A binder for this site on a bacterial lipoprotein has to cover a chemically mixed surface. Exposed strands place aromatic side chains beside glycines, which offer little but backbone, while the surrounding loops and helices carry both positive and negative charges. Burying such a surface strips water from polar groups, which then need new partners.

The target sequence was: MFRFIIAVLGSFMLMQSAFAEAPRPEIAQYVKGYTGGEGVQVWTLRIGPKEDNESLVQVVNVDNAMDKKIIRCKMQPASGGATSYKTEIDGKSWELLRVKDGSGELYLPGESSSTWVAYDRSLSQEGNAEHFLTDYLAQEGK

The starting design, a helical minibinder of 75 residues, was: QNLTPEERAFFREEYESYMKYSRGNDNDSVKDLTFEKFMEARMKRYAKMVAQDAGNPEKAARRKGLGAAFYERLQ

Predicted structure:
């Protein structure tokens, strides 16, 4: 009887240890904030190793289904020295954000025109990279 | 360009902040970015934002401040 209980506890401890060891992704030190028309905000933060070219992108204050959602995007070179932030929507590639020289264009699904955004120092100084990652992980059930 | 000393200081801080906050976030996308290129992109963005905010005084008021005063002086 007692020896069976020890074996069960040992298995439980191993399972908890594995969950506790799941790595939290590395992130950049700073989250960047951009402002756009009509109070639109866009936040970006590198997630994972720098060589993986991945960033979290969040859009807020939009009349769109993406409002407040934090999206994991691939960063890719684009024409004119811009950076494209791409995700998958319904299994297809979608350019959510394009940035060049500290200003960019936001492309929301279901909308025929883009929204211009620009880097905002005051907004960015209010950001917190660890909190942004925590919000993303919570959104993803992690 | 027609920046007052106060406007130049404001936009210089925006540019320096962007360069600092892009470290660790971006790959090489900012390595050749000058203040002049930053400002050029910013002016294009402001014109678009003004057009998008047309007829909405509350949203237009959110653009007020030193940076907005500069753009409106040039309109």
């Amino acid at each position: 009887m007692f020896r069976f209980i020890i074996a069960v506890l040992g298995s439980f401890m191993l399972m908890q240890s594995a969950f506790a060891e799941a790595p939290r992704p590395e992130i950049a030190q700073y989250v960047k904030g951009y402002t756009g028309g009509e109070g639109v905000q866009v936040w970006t933060l590198r997630i994972g190793p720098k060589e993986d070219n991945e960033s979290l992108v969040q859009v807020v204050n939009v009349d769109n289904a993406m409002d407040k959602k934090i999206i994991r995007c691939k960063m890719q070179p684009a024409s004119g020295g811009a950076t494209s932030y791409k995700t998958e929507i319904d299994g297809k590639s979608w350019e959510l954000l394009r940035v060049k020289d500290g200003s960019g264009e936001l492309y929301l699904p279901g909308e025929s025109s883009s929204t211009w955004v620009a880097y905002d120092r005051s907004l960015s100084q209010e950001g917190n990279a660890e909190h942004f990652l925590t919000d993303y992980l919570a959104q993803e059930g992690k | 360009q027609n920046l007052t000393p106060e406007e130049r200081a404001f936009f210089r801080e925006e540019y320096e902040s962007y360069m600092k906050y892009s470290r660790g976030n971006d790959n090489d996308s900012v390595k050749d970015l000058t203040f002049e290129k930053f400002m050029e992109a910013r002016m294009k963005r402001y014109a678009k934002m003004v057009a998008q905010d047309a007829g909405n005084p509350e949203k237009a008021a959110r653009r007020k401040g030193l940076g907005a005063a500069f753009y409106e002086r040039l309109q």

All structures and outcomes discussed here were computed from a structural model and, although plausible, were not verified by experiment. In each round, a variant was made from the current lead and ranked against it. Substituted residues always belong to the binder.

## Round 1: E14→Y + D53→R

In the binder's first helix, E14 lay against target R121 and hydrogen-bonded to its backbone, close to the like-charged D120. In the second helix, D53 bonded to the backbone of target E38. Replacing both acids was expected to reduce affinity sharply. The variant could not be placed reliably on the target, so its contacts gave no explanation, and neither substitution could be blamed alone.

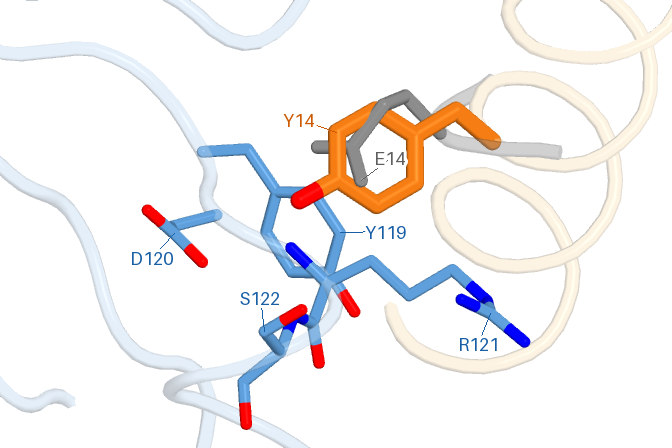
E14→Y overlaid on the earlier design's pose, with the old side chain gray, the new one orange and target Y119, D120, R121 and S122 blue. Each close-up shows one of several predicted models, with close polar atoms joined by dashes; a bond that most other predictions lack is treated as absent in the text.

## Round 2: R45→A

R45, in the second helix, rested on target S103 and W116. Shortening it to alanine gave a design that ranked higher and became the current lead. A45 only grazed the surface, while binder K44 now lay against W116. Removing a bulky, charged side chain may have let the helix settle more comfortably.

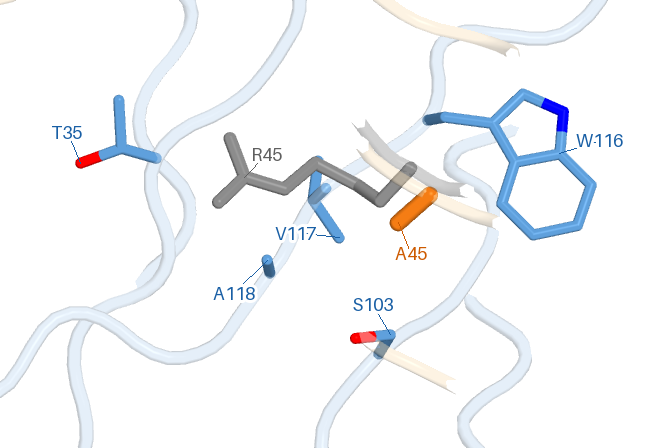
R45→A beside target S103, W116, V117 and A118.

## Round 3: D26→E

D26, in the loop after the first helix, formed a salt bridge with target K32. Lengthening the acid left the ranking essentially unchanged, and the substitution was not kept. E26 retained the bridge and added a hydrogen bond to target Y85, a gain perhaps offset by the cost of ordering a more flexible side chain.

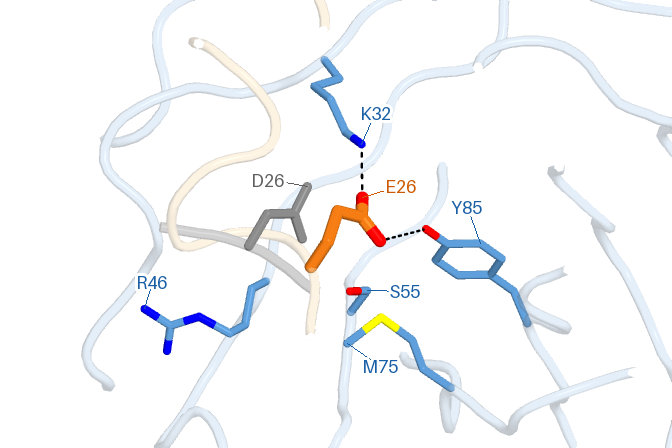
D26→E near target K32, R46 and Y85.

## Round 4: E14→Q + K48→H

E14 touched target R121 near D120, and K48, in the second helix, leaned on target W116. The variant ranked level with the current lead, which stayed in place. Q14 kept the R121 contacts without the charge repulsion, and H48 both touched and hydrogen-bonded to W116. A negative charge at position 14 therefore seemed dispensable.

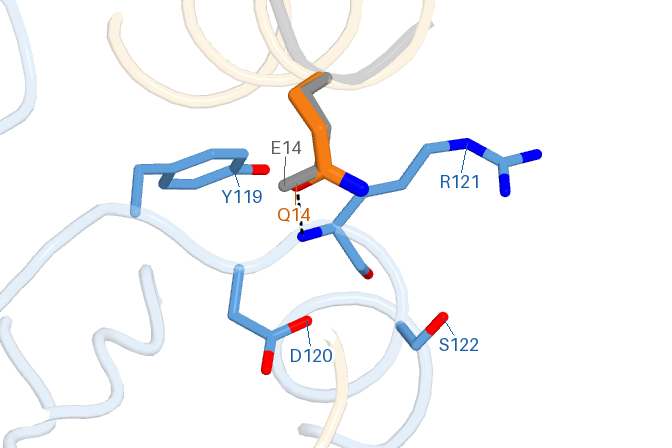
E14→Q with target Y119, D120, R121 and S122.

## Round 5: Y21→F + K48→H

Y21 of the first helix sat among target Y30, K32 and S124, while K48 lay on target W116. Predicted affinity hardly moved, and the pair was set aside. F21 kept the same neighbours, suggesting that the ring mattered more than its hydroxyl. H48 again bonded to W116 without evident benefit.

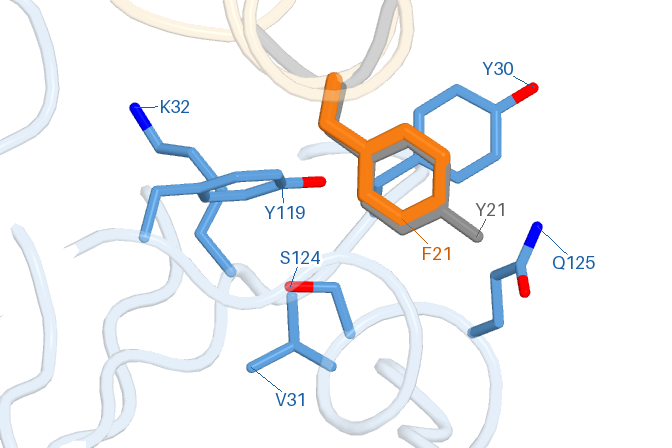
Y21→F among target Y30, K32 and S124.

## Round 6: G24→L + K48→L

At the end of the first helix, G24 made a backbone hydrogen bond to target K50; K48 still met target W116. With leucine at both positions, the design ranked about the same and was not adopted. L24 reached target Y30 as binder K20 lost touch with it, possibly an even trade. L48 stayed on W116, which implied that a hydrocarbon chain sufficed there.

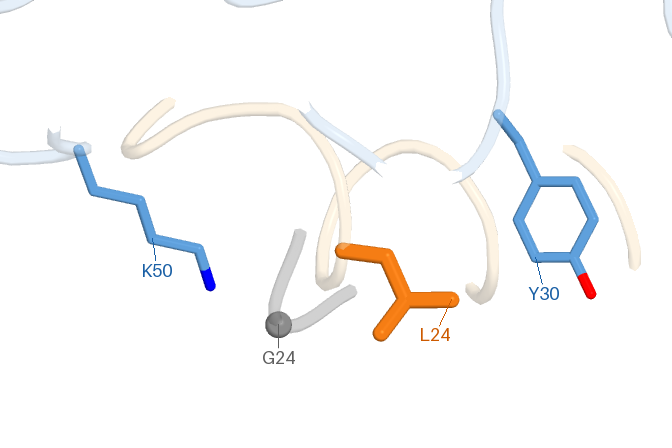
G24→L near target Y30 and K50.

## Round 7: N27→L + K59→R

The loop residue N27 only brushed target M75, and K59, in the third helix, lay against target E38. No appreciable change in affinity was expected, so the current lead stood. L27 nestled among target N53, M75, P77 and T83, and R59 added a salt bridge to E38. The contacts did not explain why this broader interface brought no gain.

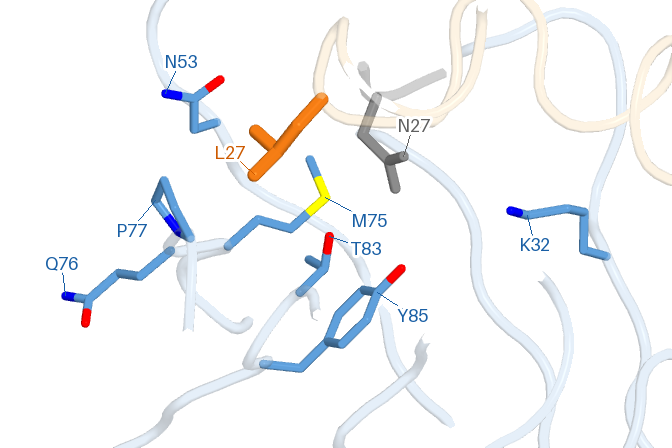
N27→L with target N53, M75, P77 and T83.

## Round 8: S17→D

S17, in the first helix, hydrogen-bonded to target Y119 through both backbone and side chain, and lay against Y119 and R121. Aspartate ranked on a par with serine and was not retained. It kept a side-chain bond to Y119 and contact with R121. Distant gains, including a salt bridge from binder K59 to target D63, may have balanced the looser fit on Y119.

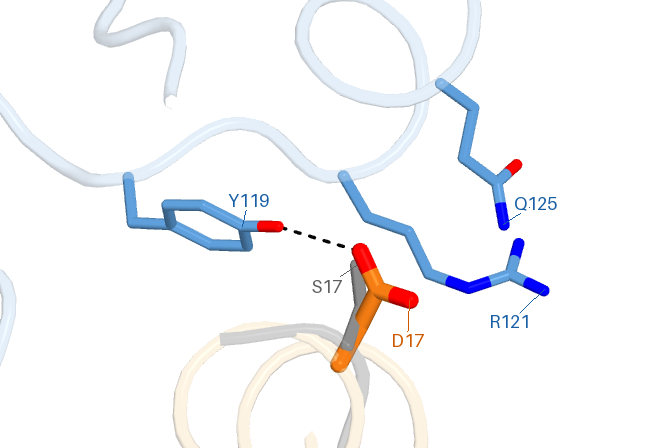
S17→D beside target Y119, R121 and Q125.

## Round 9: S17→Q + A45→R

S17 engaged target Y119 and R121, whereas A45 scarcely reached target S103 and W116. This combination ranked lower and was dropped. Q17 kept most of the serine's contacts but lost the backbone bond. The restored R45 pressed on target S103, G104 and W116, and binder K44 left W116. Given round 2, arginine was the likelier cause, although glutamine could have contributed.

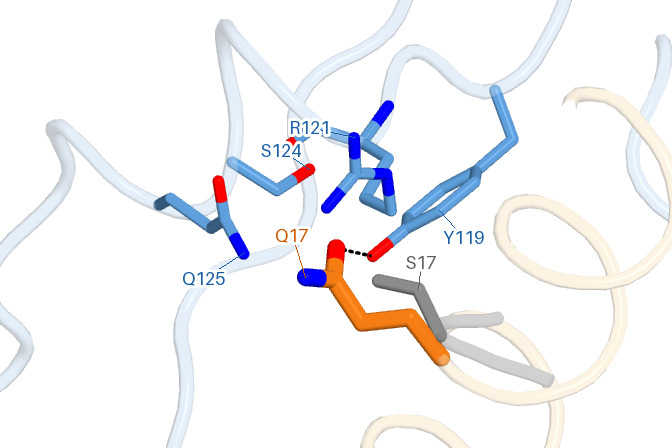
S17→Q with target Y119, R121, S124 and Q125.

## Round 10: N27→D + R42→N

N27 made only glancing contact with target M75. R42, in the second helix, rested on target A118 and bonded to the backbone of Y119. Together the substitutions were expected to enhance affinity, and the variant became the current lead.

D27 took over the salt bridge to target K32, while binder D26 paired with target R46 and touched K50. N42 bonded to the backbone of target D101. A more acidic loop plausibly suited this basic patch, but the two substitutions were not tested separately.

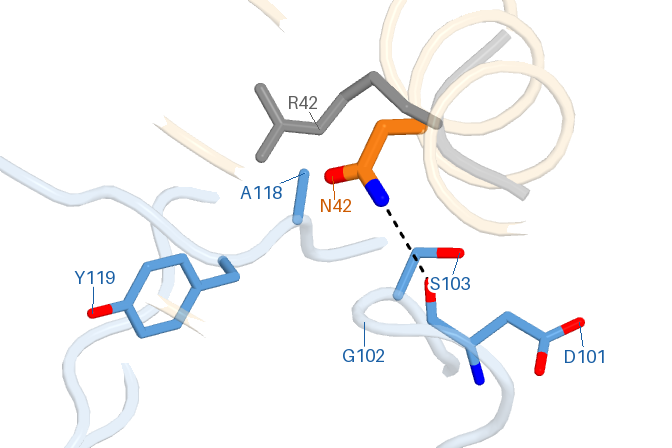
R42→N among target D101, G102, A118 and Y119.

## Round 11: F38→V

F38, in the second helix, covered target G102. The ranking was largely indifferent to valine, and phenylalanine stayed. V38 barely reached target D101, but binder Y21 and Y46 gained contacts with target Y119 and A118, respectively, which may have compensated for the missing ring.

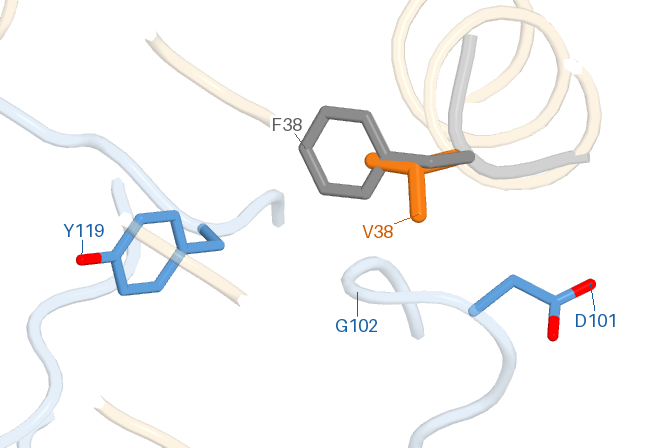
F38→V near target D101, G102 and Y119.

## Round 12: N42→Q + L66→S

N42 bonded to the backbone of target D101, while L66, in a loop beyond the third helix, had no lasting contact with the target. The variant ranked higher, and both substitutions passed into the current lead.

Q42 bonded instead to the backbone of target G102. S66 hydrogen-bonded through its backbone to target D120 and S122, and through its hydroxyl to D120. A small polar residue may have anchored this loop where leucine could not, although its share of the gain could not be separated from that of Q42.

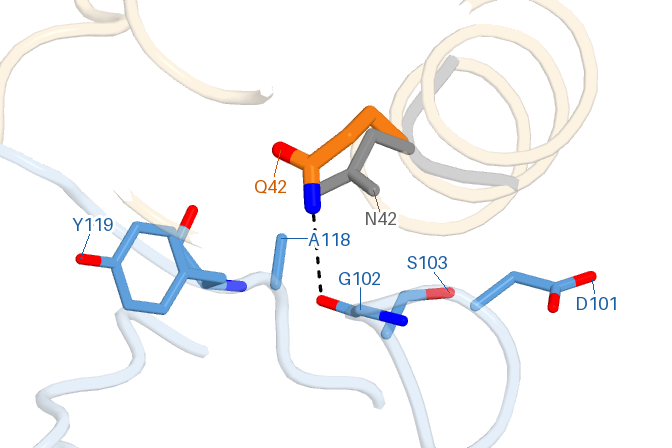
N42→Q beside target D101, G102 and S103.

## Round 13: A60→V

A60, in the third helix, skimmed target E38 and G39. Valine made little difference to expected affinity and was not carried forward. It found no stable partner on the target, suggesting that this position lay at the margin of the interface.

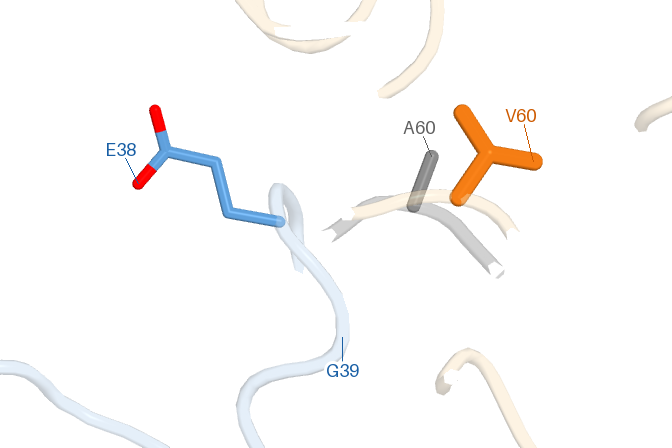
A60→V near target E38 and G39.

## Round 14: S17→D + Y21→F

S17 contacted target Y119 and R121, and Y21, a helical turn away, met target Y30, K32 and S124. The variant ranked alongside the current lead without replacing it. Both new residues kept those neighbours and also reached target Q125, D17 through a hydrogen bond. As in rounds 5 and 8, preserving the main contacts appeared to be enough.

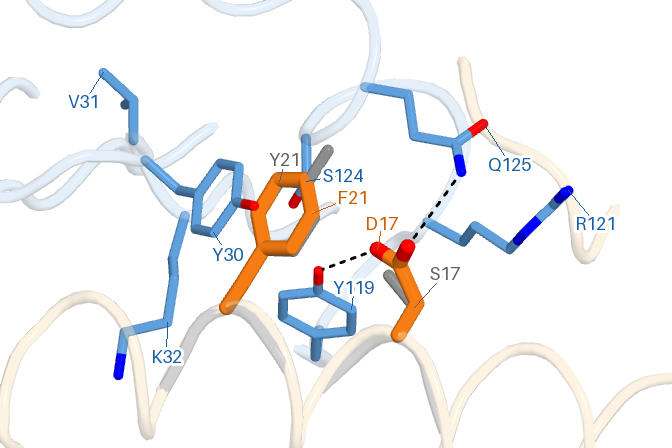
S17→D + Y21→F with target Y30, K32, Y119, R121 and Q125.

## Round 15: S17→Y + F38→T

Both original residues touched target Y119, with S17 also meeting R121 and F38 covering G102. Modelled affinity remained about the same, and neither substitution was kept. Y17 lay against target R121 and Q125 and bonded to the latter, while T38 hardly touched target D101. New contacts from binder N25 and D26 may have offset the losses at Y119.

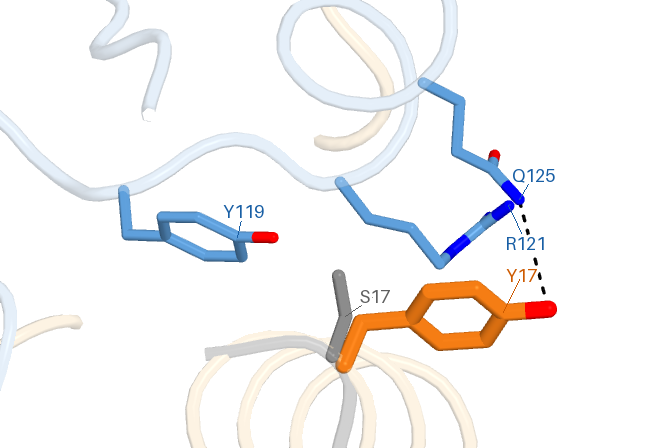
S17→Y beside target Y119, R121 and Q125.

## Round 16: E14→W + D53→L

In the current lead, E14 formed a salt bridge with target R121 and bonded to its backbone, and D53 bonded to the backbone of target E38. The hydrophobic replacements were expected to reduce affinity and were discarded. W14 shifted from R121 to target Y119, and L53 lay on target G37 and E38 without the hydrogen bond. Losing these polar anchors probably outweighed the new packing, though the responsible position remained uncertain.

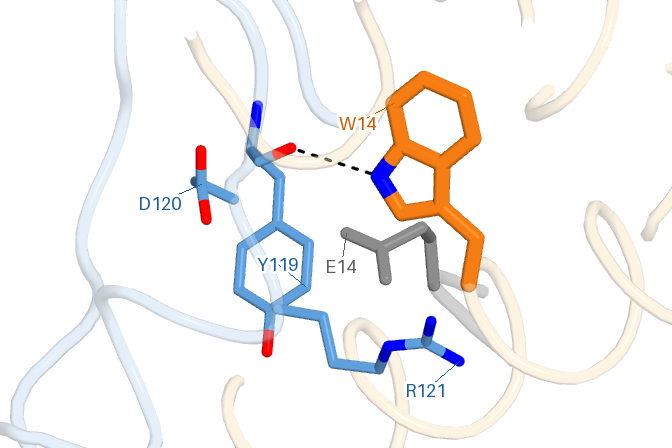
E14→W with target Y119, D120 and R121.

## The resulting design and the target's preferences

The best design overall came from round 12 and ranked far higher than the start, with a confidently predicted interface. It carried N27→D + R42→Q + R45→A + L66→S.

Its sequence was: QNLTPEERAFFREEYESYMKYSRGNDDDSVKDLTFEKFMEAQMKAYAKMVAQDAGNPEKAARRKGSGAAFYERLQ

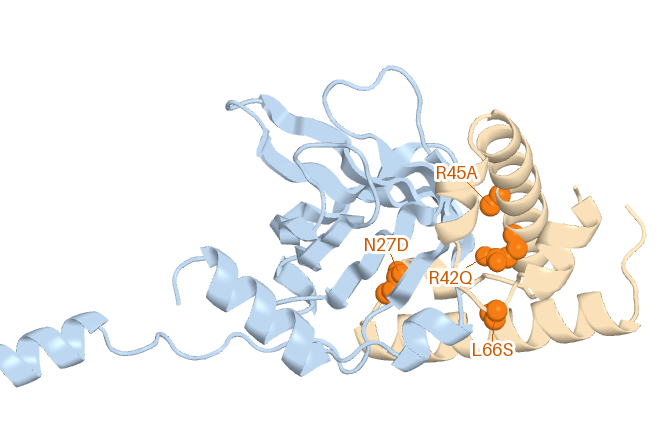
The whole final complex, with the target pale blue, the binder pale orange and the side chains that differ from the start shown as orange spheres.

In the model, the binder's first helix carried much of the interface: E14, S17 and Y18 met the target around Y119 and R121, and Y21 lay against target Y30 and K32. Either tyrosine or phenylalanine served at position 21, and position 17 accepted serine, aspartate or tyrosine. On the second helix, K44 and K48 covered target W116, with histidine or leucine tolerated at 48, while M49 lay across target G36 and G37.

The predictions favored alanine over arginine at binder position 45, the only gain traced to a single substitution. They also favored, as paired changes, an acid at 27 facing the target's basic patch with an amide at 42 bonding to exposed backbone, and then glutamine at 42 with serine at 66 beside target D120. They disfavored placing large aromatics at 14 together with arginine or leucine at 53, pointing instead to glutamate or glutamine at 14 and aspartate at 53. Added hydrophobic bulk at 24, 27 or 60 brought no predicted advantage. Overall, the predictions favored a binder that covered the target's aromatics, stayed small at position 45 and met the surrounding charges and backbone with polar partners.